# Minibinder design against ferrous iron transport protein A

The target is ferrous iron transport protein A from Pseudomonadota.

Target sequence: MTSTRPSTTHRTTLADLPKGARATILGMPESASQMITQHMHRLAELGFLPGEVVRVVALGIPTGDPIAVRLGRATFALRRFEAALIEVEMPPRHGRTS

Starting binder: SSEEELRRVARELERARRELERRARRNPGDVEGLSRYARRVVRRLKRLVSEEELEELTGMVFSDERLLRIMANATNEVFGNPGRFKVASPPQ

Predicted complex (target, then binder):
């Protein structure tokens, strides 16, 4: 059943979030690469799971790599490629309730 | 901490990064020596900024994974919070 969405959904990856952004993890993609799957498994073991809230606390200078994020009480330094594996949903910046 | 104080600590971390890079080039296998220096740096900076602020500034200043891991471990040890600051990638 298709429905019209009234507001913009900010679905992206953790790697594209600006400093200070807060987002909810949606999950990680399917991959045919065993190496990438092992990275995703490790990230899940660290707690990067659907429904968890993550906040970007620092972006590395000058490349924006690593990306430091807060998840629960821990701070994780992620390489950009790792952060790109983590799909997230941002709330609308100046949000409307729907 | 004030923005000026955070900027000062960032400069101190930049100096520490360059020194760690120099030491790592001189003695690539001396992980304990690098760690000891990192702990000395963290002990000094602990007096100026919170653990969270230091984690943020460290993640901003240190791009090399090995040195970042050394600094993260030093931070956890000095603040007494095991596992709080982690590098997600496995060691190379």
């Amino acid at each position: 059943m298709t429905s019209t969405r009234p507001s913009t959904t900010h679905r992206t990856t953790l790697a594209d979030l600006p400093k200070g952004a807060r987002a909810t993890i949606l999950g990680m993609p399917e991959s045919a690469s065993q190496m990438i799957t092992q990275h995703m498994h490790r990230l899940a073991e660290l707690g990067f799971l659907p429904g968890e809230v993550v906040r970007v606390v620092a972006l590395g200078i000058p490349t924006g790599d690593p990306i430091a994020v807060r998840l629960g009480r821990a701070t994780f330094a992620l390489r950009r490629f790792e952060a790109a594996l983590i799909e997230v949903e941002m709330p609308p910046r100046h949000g409307r309730t729907s | 901490s004030s923005e000026e104080e955070l900027r000062r600590v960032a400069r101190e971390l930049e100096r520490a990064r360059r020194e760690l890079e120099r030491r790592a080039r001189r003695n690539p296998g001396d992980v304990e020596g690098l760690s000891r220096y990192a702990r000395r740096v963290v002990r000094r900076l602990k007096r100026l900024v919170s653990e969270e602020e230091l984690e943020e500034l460290t993640g901003m200043v240190f791009s090399d994974e090995r040195l970042l891991r050394i600094m993260a471990n030093a931070t956890n040890e000095v603040f007494g919070n095991p596992g709080r600051f982690k590098v997600a990638s496995p060691p190379q």

All structures and binding changes described here come from computation, not experiment.

## Glu52 to Asp, Ser63 to Trp

With Glu52 changed to Asp and Ser63 to Trp, the candidate ranks far worse than the starting design, the initial baseline. Glu52 forms salt bridges with target Arg55 and Arg70, while Ser63 hydrogen-bonds to target Arg79 through the backbone. The candidate cannot be placed reliably, so either the shorter acid or the bulky ring could be responsible.

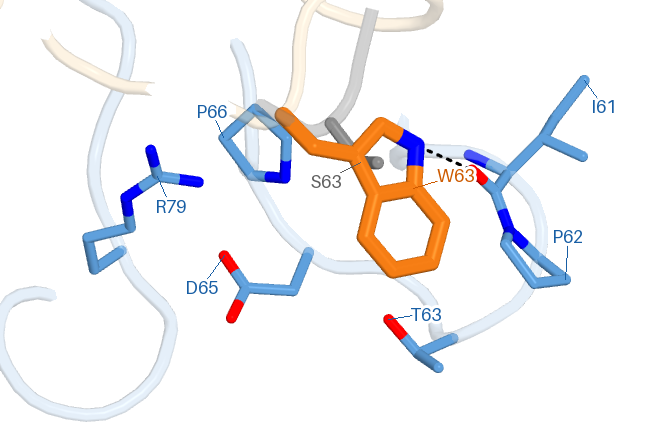
Binder Ser63 to Trp near target Asp65, Pro66 and Arg79, with the old side chain gray, the new one orange and target residues blue. Dashes in these pictures mark polar contacts in a single prediction; the description keeps to bonds found in a majority of the models.

## Glu52 to Gly, Ala88 to Val

Predicted affinity decreases when Glu52 becomes Gly and Ala88 becomes Val. Valine extends the packing from target Leu78 to Leu43, Leu46, Phe76 and Glu82. However, glycine gives up the salt bridges, and binder Ser89 loses a backbone hydrogen bond to target Glu82. These losses may mask a benefit from valine.

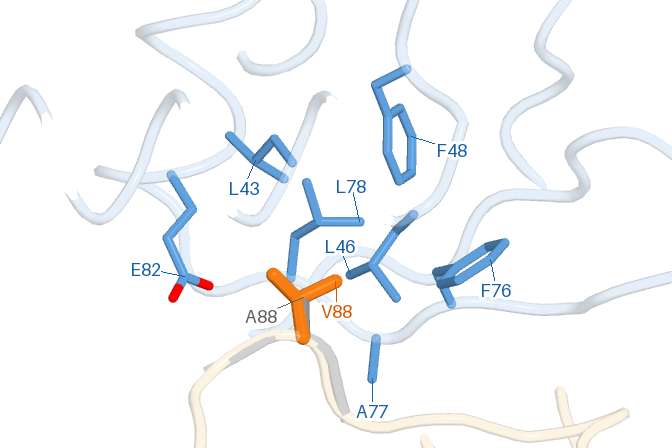
Binder Ala88 to Val among target Leu43, Leu46, Phe76 and Leu78.

## Glu52 to Gln

Glu52 to Gln alone is predicted to be damaging. Glutamine is similar in size but neutral, and keeps no lasting contact with target Arg55 or Arg70. Charge therefore seems to matter here, although the earlier Asp candidate leaves open whether charge is enough.

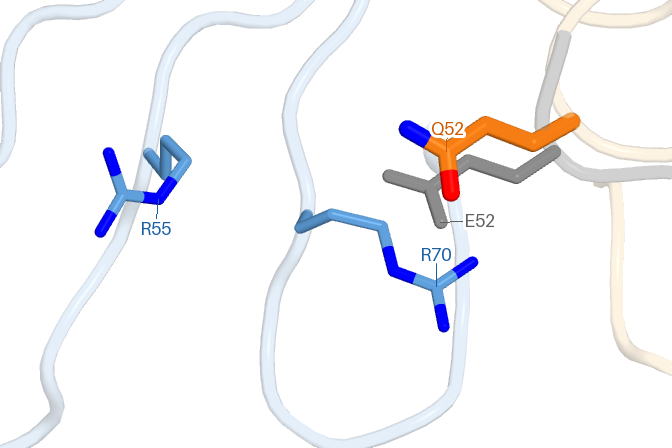
Binder Glu52 to Gln beside target Arg55 and Arg70.

## Glu55 to Asp, Glu56 to His

Changing Glu55 to Asp and Glu56 to His ranks far worse. In the baseline, Glu55 pairs with target Arg70 and hydrogen-bonds to Thr75, while Glu56 rests against target Val57. Shortening one acid and removing the other could loosen helix 3, but the modelled arrangement is too uncertain to tell.

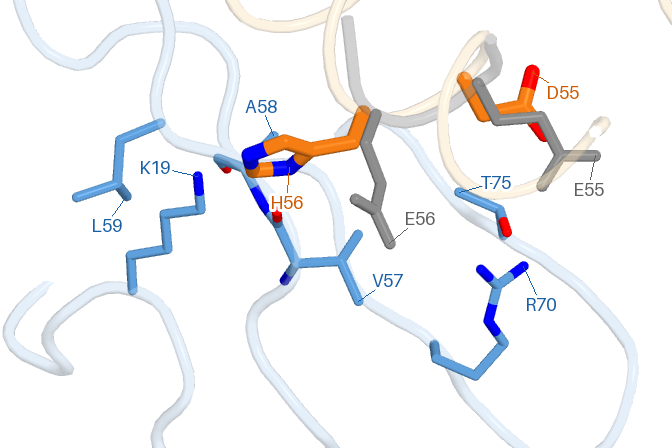
Binder Glu55 to Asp and Glu56 to His, overlaid on the baseline pose near target Val57, Arg70 and Thr75.

## Leu6 to Arg

Leu6 to Arg, in helix 1, is predicted to bind better and becomes the baseline. Leucine has no consistent target contact, and arginine only brings a like charge toward target Lys19, which does not explain the gain. Elsewhere, binder Ser89 acquires a hydrogen bond to target Arg79, so the effect may be indirect.

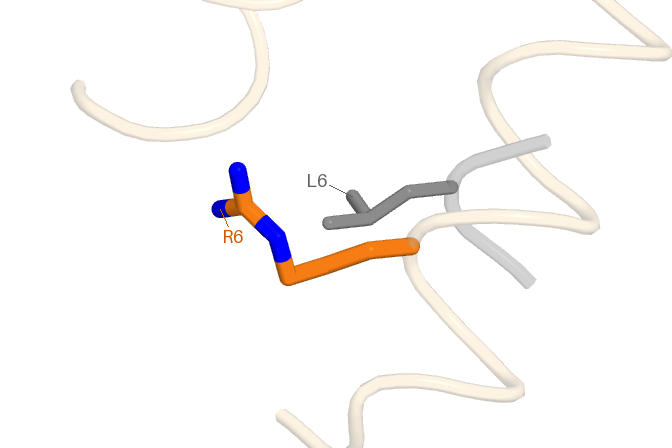
Binder Leu6 to Arg, with no target residue near enough to draw.

## Leu68 to Tyr, Pro90 to Ile

Leu68 to Tyr with Pro90 to Ile sharply decreases predicted affinity. In the starting design, Leu68 lies against target Pro66 and Pro90 against target Arg42. No dependable binding mode emerges for the candidate. Crowding by tyrosine and a less rigid loop are both plausible causes.

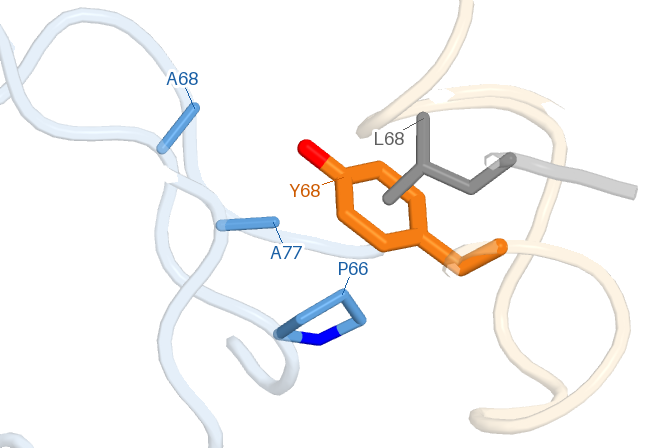
Binder Leu68 to Tyr near target Pro66, Ala68 and Ala77.

## Thr58 to Ile, Glu65 to Leu

Thr58 to Ile and Glu65 to Leu together rank better, and both are carried forward. Neither residue at binder position 58 engages the target steadily. Leu65, in helix 4, gives up a salt bridge to target Arg79 but still packs against it and also reaches Pro66. Nonpolar contact may suit this spot, though neither mutation is tested alone.

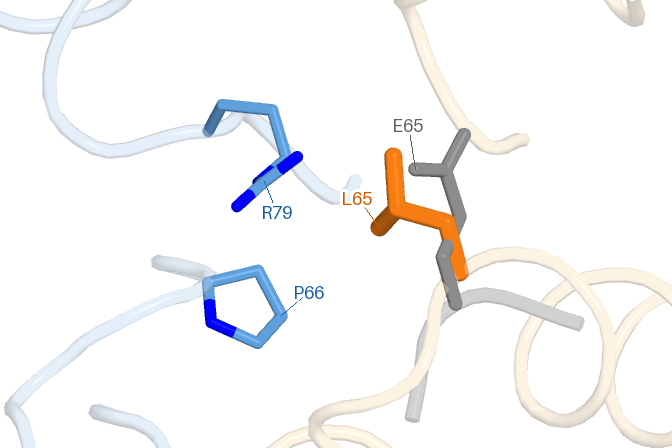
Binder Glu65 to Leu beside target Pro66 and Arg79.

## Met60 to Ile

The Met60 to Ile candidate is predicted to bind worse. Methionine packs against target Ile61 and shares a backbone hydrogen bond with it, whereas isoleucine only grazes target Lys19 and Ala58. Branching close to the backbone may disturb that pairing.

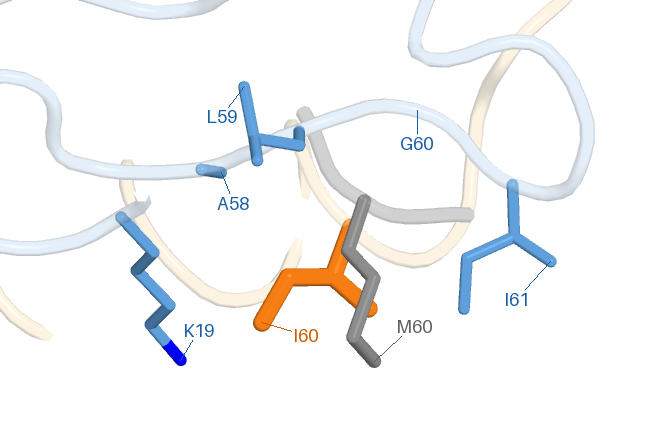
Binder Met60 to Ile near target Lys19, Ala58 and Ile61.

## Met60 to Gly, Leu68 to Gly

Replacing both Met60 and Leu68 with Gly is predicted to be severely damaging. Binder position 60 loses its hold on target Ile61, and position 68 no longer covers target Ala77, its partner in the current baseline. Besides removing nonpolar surface, the glycines may destabilize their helices.

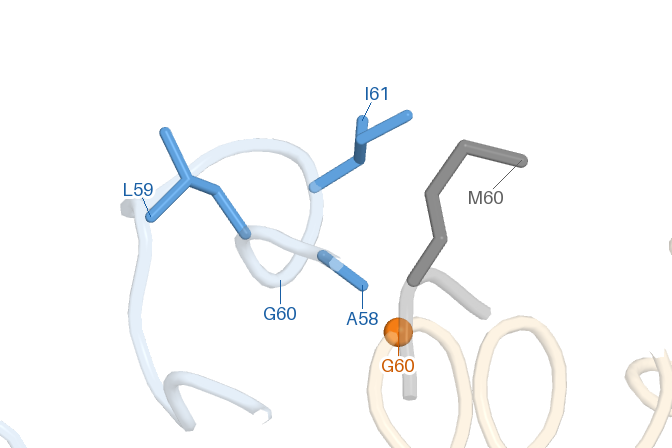
Binder Met60 to Gly facing target residues Ala58 through Ile61.

## Gly59 to Val, Met60 to Glu

Predicted affinity increases with Gly59 to Val and Met60 to Glu, making this the new baseline. Valine turns glancing contact into packing against target Ala58, Pro66 and Ala68. Glutamate preserves the interactions with target Ile61 and adds a salt bridge to Lys19. Binder Glu56 also reaches target Ala58, while Leu68 leaves target Ala77. Either mutation could contribute to the gain.

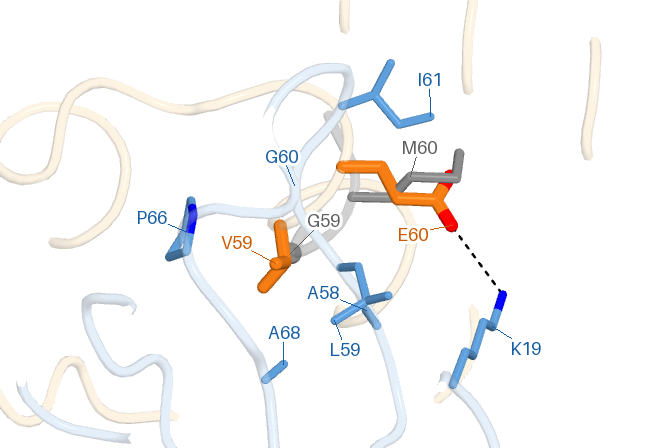
Binder Gly59 to Val and Met60 to Glu with target Lys19, Ala58, Ile61, Pro66 and Ala68.

## Val59 to Ala

Val59 to Ala is predicted to be tolerated, ranking about level with the baseline, which stays. Alanine only brushes the target residues that valine packs against, while binder Leu68 regains contact with target Pro66. Valine's extra bulk appears dispensable, perhaps because Leu68 compensates.

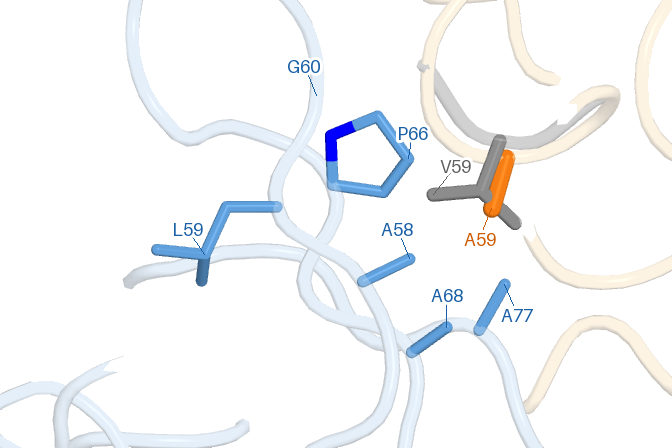
Binder Val59 to Ala near target Ala58, Pro66 and Ala68.

## Glu60 to Leu, Gly83 to Tyr

Glu60 to Leu combined with Gly83 to Tyr ranks worse. Leucine still lies against target Ile61 but loses the backbone hydrogen bond and the Lys19 salt bridge. Binder Glu56 takes over that bridge and leaves target Val57, and binder Ser89 releases target Arg79. Tyr83, like glycine, hardly meets target Ala74, making position 60 the likelier cause.

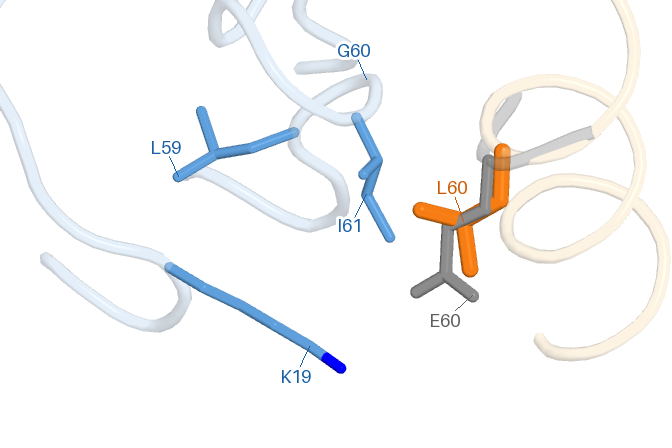
Binder Glu60 to Leu beside target Lys19 and Ile61.

## Val59 to Ile, Ala88 to Gly

With Val59 changed to Ile and Ala88 to Gly, the candidate is predicted to bind far worse. Isoleucine exchanges target Pro66 for Ala77. Glycine keeps the backbone pairing with target Ala77 but loses the Leu78 packing and a hydrogen bond to Arg42. Binder Ser89 and Pro90 also let go of target Arg79 and Arg42, respectively. A loosened loop could explain the decline, though isoleucine may share the blame.

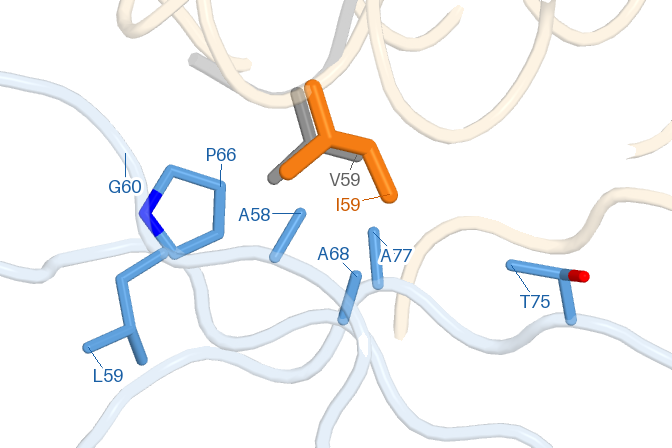
Binder Val59 to Ile among target Ala58, Pro66, Ala68 and Ala77.

## Pro90 to Val

Pro90 to Val leaves predicted affinity essentially unchanged, and proline is retained. Both side chains rest on target Arg42, suggesting that a compact nonpolar group suffices. This makes tyrosine the stronger suspect in the earlier Tyr68 and Ile90 candidate, without proving it.

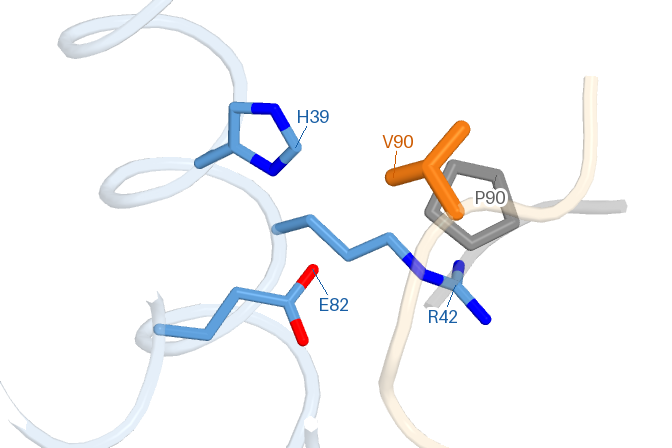
Binder Pro90 to Val near target His39, Arg42 and Glu82.

## Glu60 to Lys, Val87 to Leu

Pairing Glu60 to Lys with Val87 to Leu is predicted to be damaging. Lysine still touches target Ile61 but loses the backbone hydrogen bond, and its positive charge cannot pair with target Lys19. Leu87 packs more fully against target Ala77 than valine does, apparently without offsetting those losses.

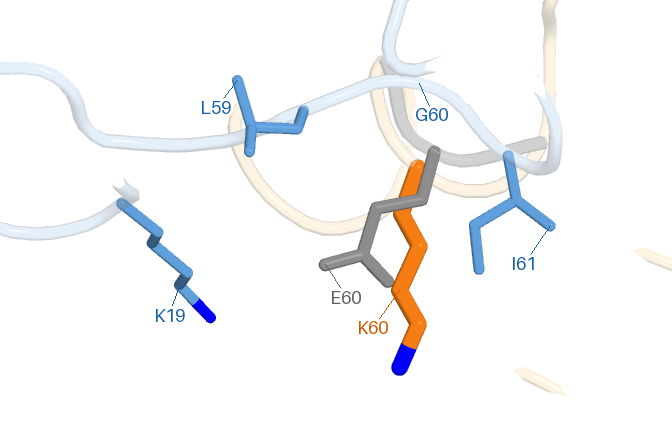
Binder Glu60 to Lys beside target Lys19 and Ile61.

## Lys86 to Tyr, Ser89 to Asp

The candidate carrying Lys86 to Tyr and Ser89 to Asp ranks worse. Tyrosine preserves the strand pairing and Phe76 contact on the target, and adds Leu46. Aspartate loses serine's hydrogen bonds to target Arg79 and Glu82, possibly through repulsion from the latter, and binder Pro90 leaves target Arg42. The loop changes seem the likelier cause.

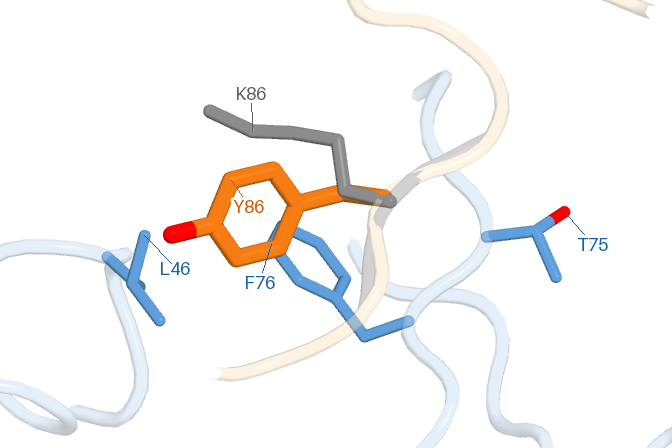
Binder Lys86 to Tyr near target Leu46, Thr75 and Phe76.

## The resulting design

The best design carries Leu6 to Arg, Thr58 to Ile, Gly59 to Val, Met60 to Glu and Glu65 to Leu. It ranks far better than the start, and its interface is predicted with confidence.

Final binder: SSEEERRRVARELERARRELERRARRNPGDVEGLSRYARRVVRRLKRLVSEEELEELIVEVFSDLRLLRIMANATNEVFGNPGRFKVASPPQ

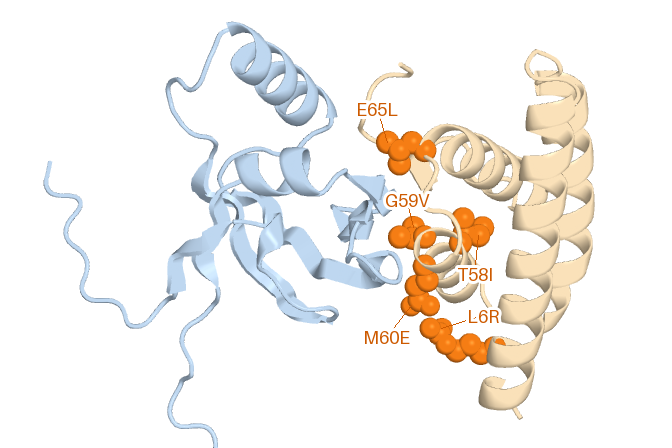
The final complex, with the target pale blue, the binder pale orange and the mutated side chains as orange spheres.

## What the target wants

The predictions favor backbone pairing of binder Arg84, Lys86 and Ala88 with target Thr75 and Ala77. Beside this, they favor a nonpolar side chain at binder position 88 against target Leu78, serine at 89 for target Arg79 and Glu82, and proline or valine at 90 against target Arg42.

On helix 3, they favor glutamate at 55 for target Arg70, and at 60, where it pairs with target Lys19 while its backbone binds Ile61. Valine or alanine suits position 59, and leucine at 65 lies against target Arg79. Glu52 is worth keeping, since every replacement candidate ranks worse, although its salt bridges are absent from the final model.

The predictions argue against neutralizing binder position 52 or placing isoleucine at 60. On weaker evidence from paired mutations, they also disfavor shortened acids at 52 and 55, leucine or lysine at 60, glycine at 60, 68 or 88, large aromatics at 63 or 68, and aspartate at 89.